The target, an OmpA family protein from Sphingomonadaceae: MRQIVFVATFALSLSTPASALTCTPGPWIVFFDANAAYADRNAREVLHDVGEAIGSCGSPRIILEGHTDAQENGRLASERLDMVRTYLEAHGMPHRSIAVQSFGSRRPRVVRKDDTPERQNRRVEIYFAPLL

The starting design, an 84-residue minibinder: MSLKEQIIERLDILAEAIPSDAEAIERAKRKLIERDFSFRELKGFLGFIQILVDDFEDDEDNDEEEAKEKIAFIRRFADRILSQ

In silico complex, binder last:
Amino acid sequence: MRQIVFVATFALSLSTPASALTCTPGPWIVFFDANAAYADRNAREVLHDVGEAIGSCGSPRIILEGHTDAQENGRLASERLDMVRTYLEAHGMPHRSIAVQSFGSRRPRVVRKDDTPERQNRRVEIYFAPLL
Amino acid sequence: MSLKEQIIERLDILAEAIPSDAEAIERAKRKLIERDFSFRELKGFLGFIQILVDDFEDDEDNDEEEAKEKIAFIRRFADRILSQ
Repeated sequence: MRQIVFVATFALSLSTPASALTCTPGPWIVFFDANAAYADRNAREVLHDVGEAIGSCGSPRIILEGHTDAQENGRLASERLDMVRTYLEAHGMPHRSIAVQSFGSRRPRVVRKDDTPERQNRRVEIYFAPLL
Repeated sequence: MSLKEQIIERLDILAEAIPSDAEAIERAKRKLIERDFSFRELKGFLGFIQILVDDFEDDEDNDEEEAKEKIAFIRRFADRILSQ
């Protein structure tokens, strides 16, 4: 494996620098305002970056994990997932390449003792799984 | 007219305003037609539209008045639906 490194340099004219060939598995994290399932400006910037990164991963399988804070209706996790999945479909991803899982408020990034609203918990996490 | 049909019309207008994105927009339209989408799912297509509108508005070189009017029209559409 290490012995083939010089062959990769032979193909330099065919590809961009090695960093452009690297698939970043994630997570990418999209955050939401309280009780919102649509993307604000910051969330749209993250989604744009995800769309750009897909090309470097050669048609990856995508895993989406949906979350709420403790004050929100747990169904909002599924609503956020629907929005993000459909954005990725609009960007060209096949529907069946996208797996979703809703966690409601069961998997907080920030643990709050008193169920205080927490933006870091209102999120969708996006993972690129390697092709098998 | 269904929301899906309204989105398709806005995508056509968007492609006129941003010819450089016409290929990405055509791809989105094909995905929109491939299956049925719930109202919740269609919000993802509105998010896609909003990103293209953001990029257009952020670029100061985009100064053609007809294109700017189309973009503003599309922004108002997306904002109206997402506020529901």

The site was a mostly helical face of the target. At one end, target Arg41 and Arg44 met acidic residues on the binder's third helix. In the middle, target Thr86, Tyr87 and Ala90 lay under binder Phe45 and Phe48, while the target's acidic Glu79, Asp82 and Glu89 lined the edge.

Every structure and outcome described here was computed, and none was measured. Each variant was made from the best design so far, called the parent sequence, and replaced it only by ranking better.

## Variant 1: positions 11 and 54

Binder Leu11 to Phe came with Asp54 to Gly. Leu11, in the first helix, had no steady contact with the target, while Asp54, in the third, formed salt bridges with target Arg41 and Arg44.

The modelled interface improved, and this became the parent sequence. Phe11 also stayed clear of the target, but Gly54 made a backbone hydrogen bond to target Arg44. The binder shifted, bringing its Ala24 against target Ala90 and His91, and its Arg27 into a hydrogen bond with the backbone of target Ala90. Losing a side chain may have allowed a closer fit, though neither swap was tested alone.

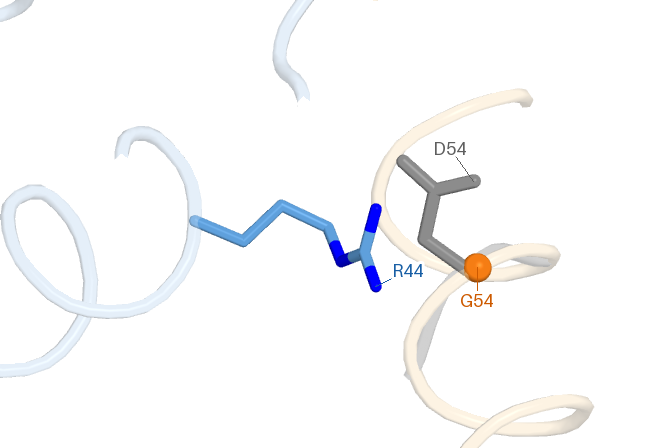
Asp54 to Gly beside target Arg44, with the old binder laid onto the new pose, the old side chain gray, the new residue orange and the target blue. In every panel, a dashed line is a polar contact in that particular model; some don't hold up in repeat predictions, and the text doesn't count them.

## Variant 2: positions 17 and 58

Binder Ala17 to Lys was paired with Asp58 to Glu. Ala17 had no lasting target contact, whereas Asp58 formed salt bridges with target Arg41 and Arg44.

Predicted affinity fell sharply, and the binder could not be placed reliably. Glutamate keeps the charge but reaches farther, which may have upset the arginine pairing, although Lys17 could also have contributed.

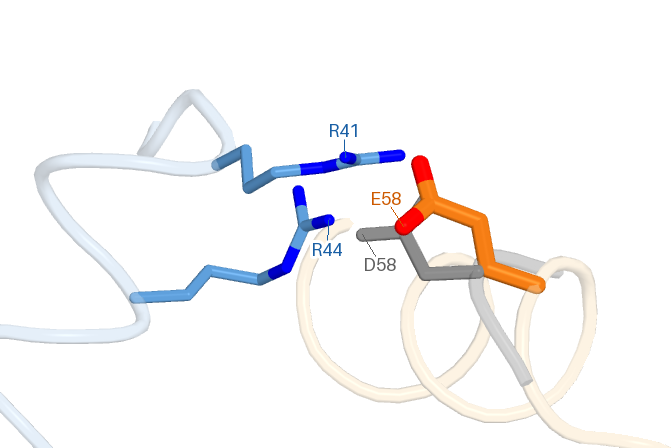
Asp58 to Glu near target Arg41 and Arg44, with the variant laid onto the parent's pose.

## Variant 3: positions 45 and 48

The swaps were binder Phe45 to Leu and Phe48 to Leu, both in the third helix. Phe45 rested on target Thr86, and Phe48 covered target Thr86, Tyr87 and Ala90.

The result was a large predicted loss. Both leucines still touched target Thr86, and Leu48 kept Tyr87 but no longer reached Ala90. Binder Ile51 also lost target Met83. Leucine is hydrophobic but smaller than phenylalanine, so the pair probably covered this patch less fully.

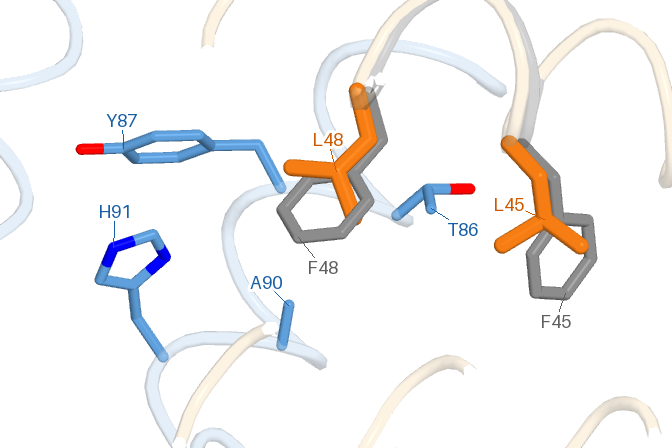
Phe45 to Leu and Phe48 to Leu against target Thr86, Tyr87, Ala90 and His91.

## Variant 4: positions 31 and 45

Binder Lys31 to Tyr accompanied Phe45 to Leu. Lys31, in the second helix, formed a salt bridge with target Glu89, and Phe45 lay against target Thr86.

This variant ranked far worse, with no dependable binding arrangement. It gave up both a complementary charge and a ring at the central patch, and either might have been responsible.

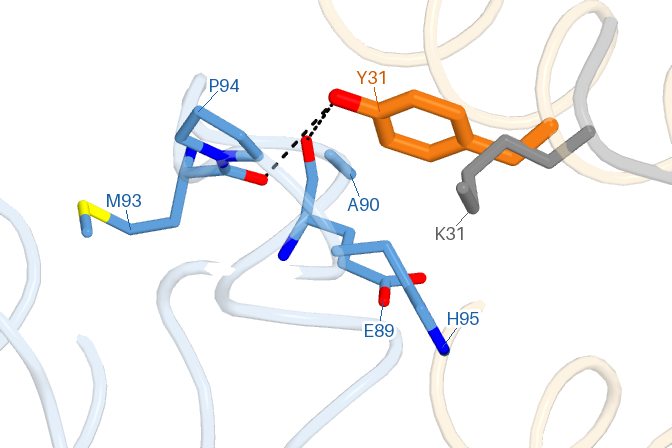
Lys31 to Tyr near target Glu89, Ala90 and His95.

## Variant 5: position 54

The only swap was binder Gly54 to Tyr, at the residue whose backbone hydrogen-bonded to target Arg44.

The modelled interface deteriorated badly, leaving the binder's position uncertain. A bulky ring probably could not fit where glycine had come so close to the target.

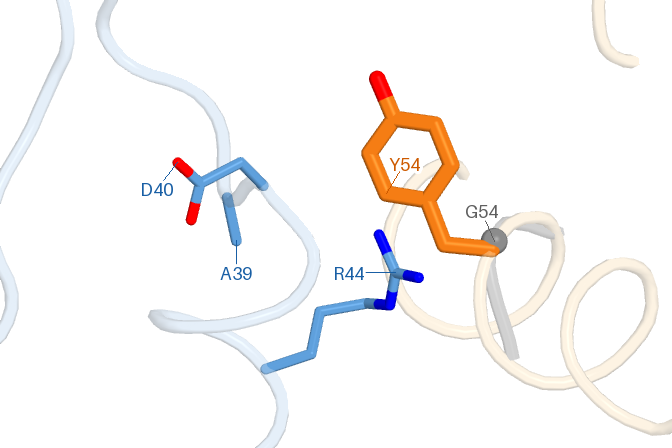
Gly54 to Tyr near target Ala39, Asp40 and Arg44, with the variant laid onto the parent's pose.

## Variant 6: positions 48 and 58

Binder Phe48 to Lys was combined with Asp58 to Glu. Phe48 sat on target Thr86, Tyr87 and Ala90, and Asp58 paired with target Arg41 and Arg44.

A steep predicted loss followed, and no convincing complex emerged. Burying lysine against an uncharged patch is usually costly, but its effect could not be separated from that of Glu58.

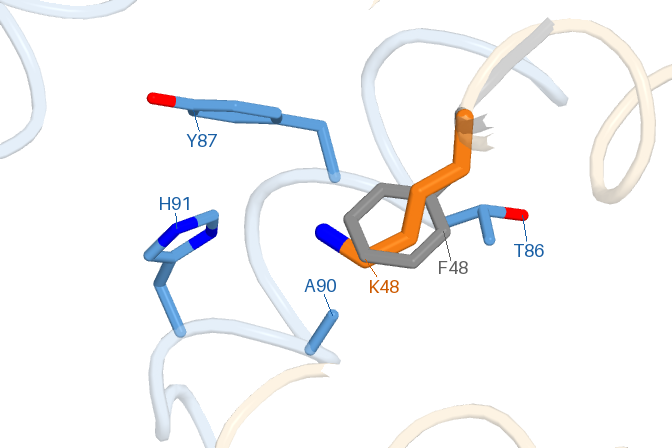
Phe48 to Lys near target Thr86, Tyr87 and Ala90, with the variant laid onto the parent's pose.

## Variant 7: positions 27 and 45

Here binder Arg27 to Lys joined Phe45 to Trp. Arg27, in the second helix, lay along target Ala90 and Gly92 and hydrogen-bonded to the Ala90 backbone. Phe45 touched target Thr86.

Predicted affinity dropped heavily. Trp45 reached target Ala90 as well as Thr86, but Lys27 only grazed the target and lacked the hydrogen bond. Binder Ala24 lost its contacts, and binder Lys31 its salt bridge. New links from binder Arg35 to target Glu89 and His95 apparently did not compensate.

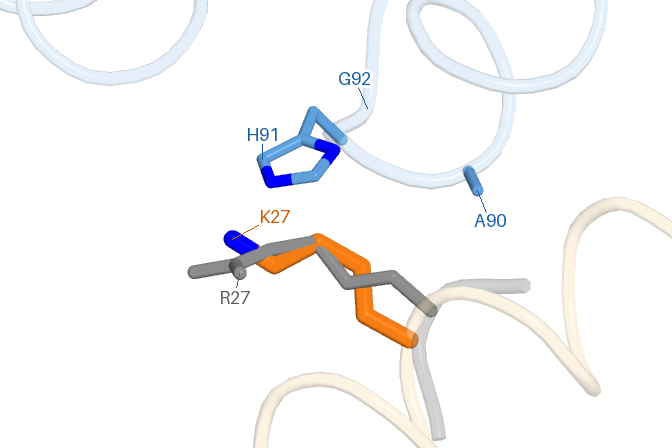
Arg27 to Lys beside target Ala90, His91 and Gly92, with the old binder laid onto the new pose.

## Variant 8: positions 28 and 31

Both swaps lay in the binder's second helix: Ala28 to Tyr and Lys31 to Leu. Ala28 just brushed target Ala90, and Lys31 paired with target Glu89.

The design ranked far below the parent sequence and had no trustworthy placement. Tyrosine may have crowded the gap between the helices, while leucine offered the target's glutamate no opposite charge.

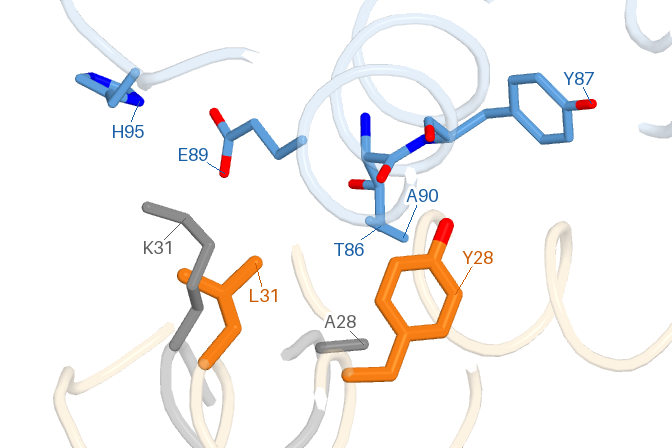
Ala28 to Tyr and Lys31 to Leu near target Thr86, Glu89 and Ala90.

## Variant 9: position 43

Binder Lys43 to Arg altered a third-helix residue that formed a salt bridge with target Glu79.

Predicted affinity fell. Arg43 made only glancing contact with target Glu79, and binder Ile51 lost touch with target Ala39. The charge was unchanged, so arginine's broader tip probably suited the local geometry less well.

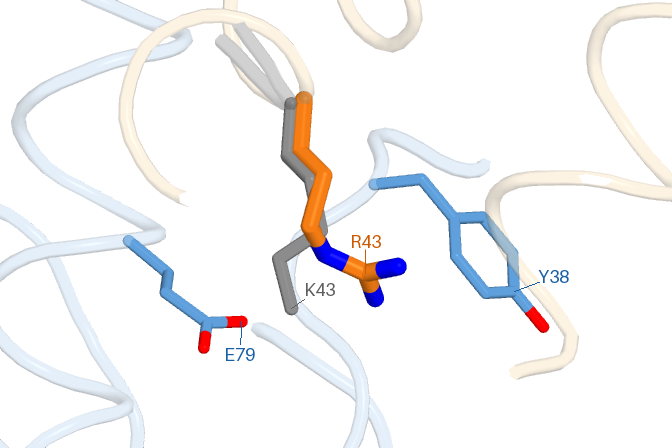
Lys43 to Arg near target Tyr38 and Glu79.

## Variant 10: positions 54 and 58

Binder Gly54 to Asp restored the starting residue, alongside Asp58 to Glu. Gly54 had its backbone hydrogen bond to target Arg44, and Asp58 bridged target Arg41 and Arg44.

The ranking was essentially unchanged, so the parent sequence stayed. Asp54 regained both target arginines, while Glu58 paired only with target Arg41 and came near the like charge of target Glu45. The binder slid back toward its starting contacts, losing those that its Ala24 had gained and the Arg27 hydrogen bond. Since Phe11 was still present, position 54 may have governed the shift.

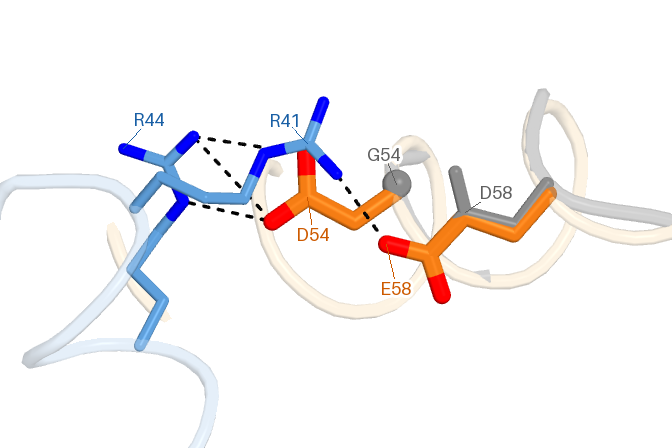
Gly54 to Asp and Asp58 to Glu beside target Arg41 and Arg44, with the old binder laid onto the new pose.

## Variant 11: position 44

Binder Gly44 to Lys added a side chain where the third helix skimmed target Asp82, Met83 and Thr86.

The predicted loss was large. Lys44 touched target Asp82 without forming a salt bridge. Binder Arg40 lost its own bridge to that aspartate, and binder Phe45 came off target Thr86. The long side chain seemed to disrupt a close fit that glycine had allowed.

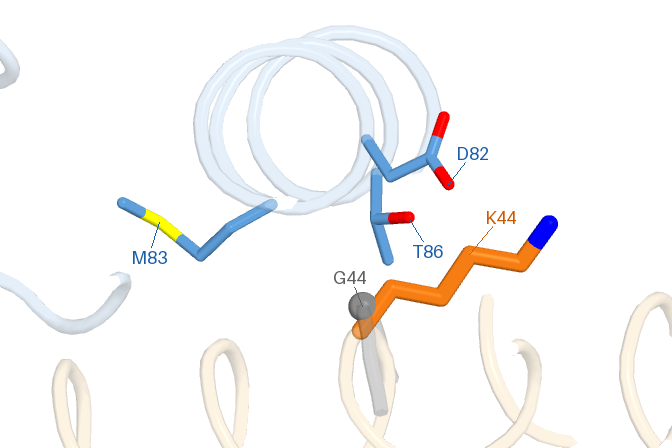
Gly44 to Lys against target Asp82, Met83 and Thr86.

## Variant 12: position 27

Binder Arg27 to Lys was tested alone, replacing the residue that lay against target Ala90 and Gly92 and hydrogen-bonded to the Ala90 backbone.

Predicted affinity plunged, and the complex could not be modelled with confidence. Positive charge was evidently not enough, and arginine's flat group of hydrogen-bond donors probably suited the end of this target helix better. This swap could have accounted for variant 7, leaving the effect of Trp45 unknown.

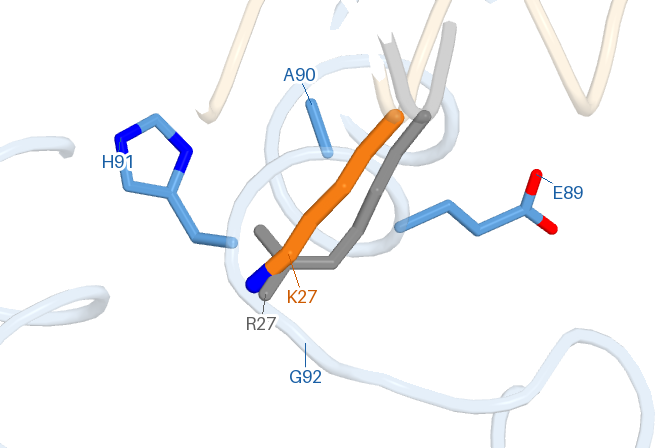
Arg27 to Lys near target Glu89, Ala90, His91 and Gly92.

## Variant 13: positions 41 and 54

Binder Glu41 to Ser came with Gly54 to Pro. Glu41, early in the third helix, lightly touched target Asp82, and Gly54 hydrogen-bonded through its backbone to target Arg44.

The modelled interface deteriorated severely, with no reliable docking position. Proline lacks a backbone NH and tends to kink helices, making it the likelier cause, though the serine was not tested separately.

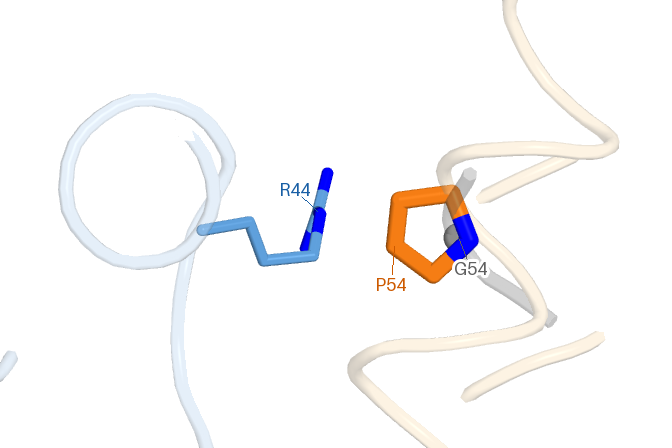
Gly54 to Pro beside target Arg44.

## Variant 14: position 58

This time binder Asp58 to Glu stood alone, lengthening the side chain that paired with target Arg41 and Arg44.

It ranked far worse, and the binder found no well-defined position. This swap was thus enough to explain variants 2 and 6. Glu58 had been tolerated in variant 10, perhaps because Asp54 held both target arginines there. With Gly54, the shorter aspartate appeared necessary.

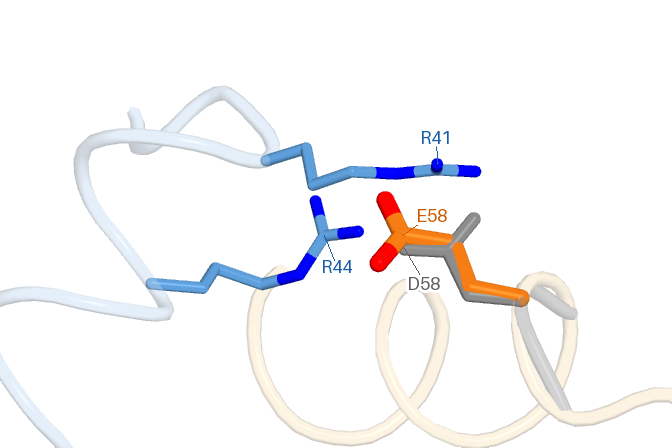
Asp58 to Glu near target Arg41 and Arg44, with the variant laid onto the parent's pose.

## Variant 15: positions 27 and 58

Binder Arg27 to His was made together with Asp58 to Glu. Arg27 hydrogen-bonded to the backbone of target Ala90, and Asp58 engaged target Arg41 and Arg44.

The outcome was a heavy predicted loss and an unresolved complex. Histidine may have been too short for the hydrogen bond, but Glu58 alone had already been very damaging, so little could be learned about it.

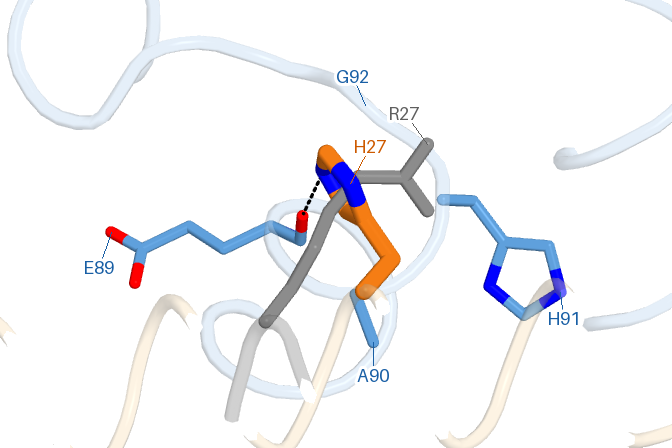
Arg27 to His near target Glu89, Ala90, His91 and Gly92.

## Variant 16: positions 31 and 47

The swaps were binder Lys31 to Ser and Gly47 to Trp. Lys31 formed a salt bridge with target Glu89, while Gly47, in the third helix, only just met target Met83.

The variant ranked worse. Trp47 nestled among target Phe32, Tyr38, Ala39, Leu47, Met83, Val84 and Tyr87, and Ser31 hydrogen-bonded to the backbone of target Glu89. However, the binder shifted, losing its Ala24 contacts and its Arg27 hydrogen bond. Those losses, with the Lys31 salt bridge, may have outweighed the new hydrophobic packing.

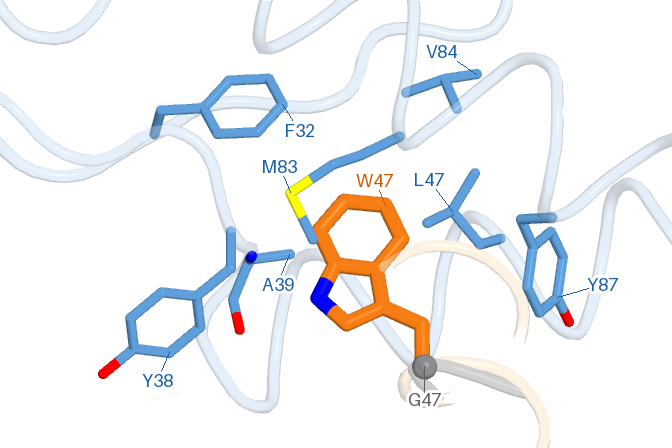
Gly47 to Trp among target Phe32, Tyr38, Leu47, Met83 and Tyr87, with the old binder laid onto the new pose.

## Variant 17: positions 27 and 55

Binder Arg27 to Phe accompanied Asp55 to Asn. Arg27 hydrogen-bonded to the backbone of target Ala90. Asp55, in the third helix, formed a salt bridge with target Arg44 and a hydrogen bond with target His48.

Predicted affinity fell a long way. Phe27 leaned on target Glu89 and Ala90 but could not donate a hydrogen bond, and neutral Asn55 kept only a hydrogen bond to target Arg44. Polar contacts weakened at both ends of the site, and either change could have mattered.

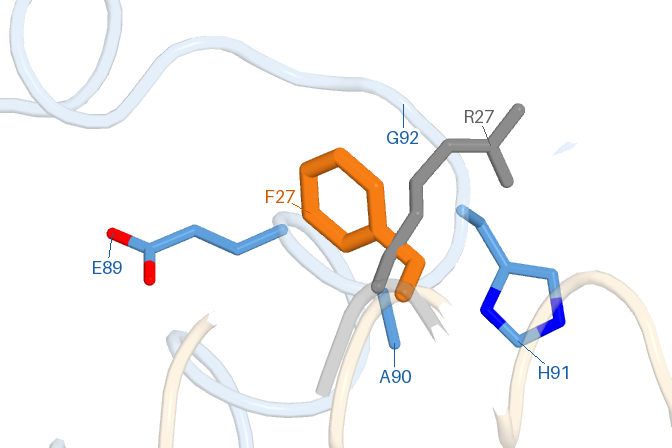
Arg27 to Phe beside target Glu89, Ala90, His91 and Gly92.

## Variant 18: position 41

Binder Glu41 to Lys reversed the charge of a residue in slight contact with target Asp82.

This brought a predicted gain, and the variant became the parent sequence. Lys41 formed a salt bridge with target Asp82, which binder Arg40 also engaged. Replacing a like charge with an opposite one was the probable reason.

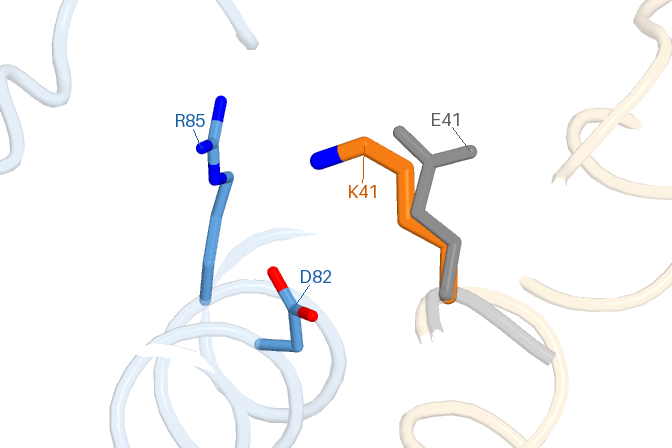
Glu41 to Lys near target Asp82 and Arg85.

## The resulting design

Variant 18 was the best overall: MSLKEQIIERFDILAEAIPSDAEAIERAKRKLIERDFSFRKLKGFLGFIQILVGDFEDDEDNDEEEAKEKIAFIRRFADRILSQ

It carried binder Leu11 to Phe, Glu41 to Lys and Asp54 to Gly. It ranked far better than the starting design, and its interface was predicted with confidence.

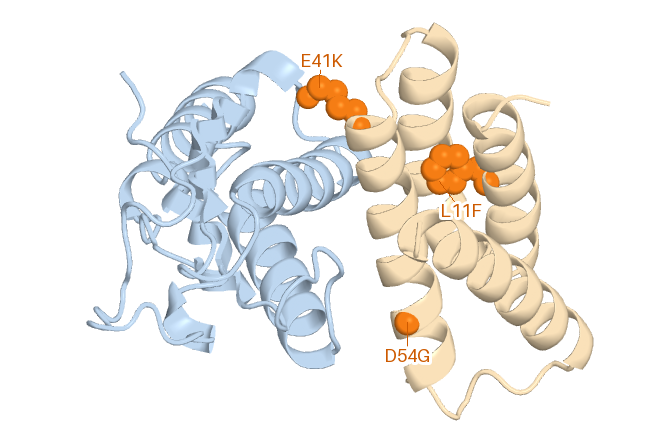
The whole final complex, with the target pale blue, the binder pale orange and the side chains that differ from the start as orange spheres.

## What the predictions favored

At the target's basic end, the predictions favored binder Asp58 facing Arg41 and Arg44, with binder Asp55 facing Arg44 and His48. Along the acidic edge they favored positive side chains: binder Lys43 for target Glu79, binder Arg40 and Lys41 for target Asp82, and, less certainly, binder Lys31 beside target Glu89. Binder Arg27 was preferred for hydrogen bonding to the backbone of target Ala90.

The centre, around target Met83, Thr86, Tyr87 and Ala90, appeared to want hydrophobic cover from binder Phe45, Phe48 and Ile51, although the rings were never changed in isolation and Ile51 was not varied. Glycine suited the close approaches at binder positions 44 and 54.

The predictions argued against lysine at binder position 44 and tyrosine, or probably proline, at 54. They also disfavored several swaps that kept the charge but altered the shape: binder Arg27 to Lys, Lys43 to Arg and, when Gly54 was present, Asp58 to Glu.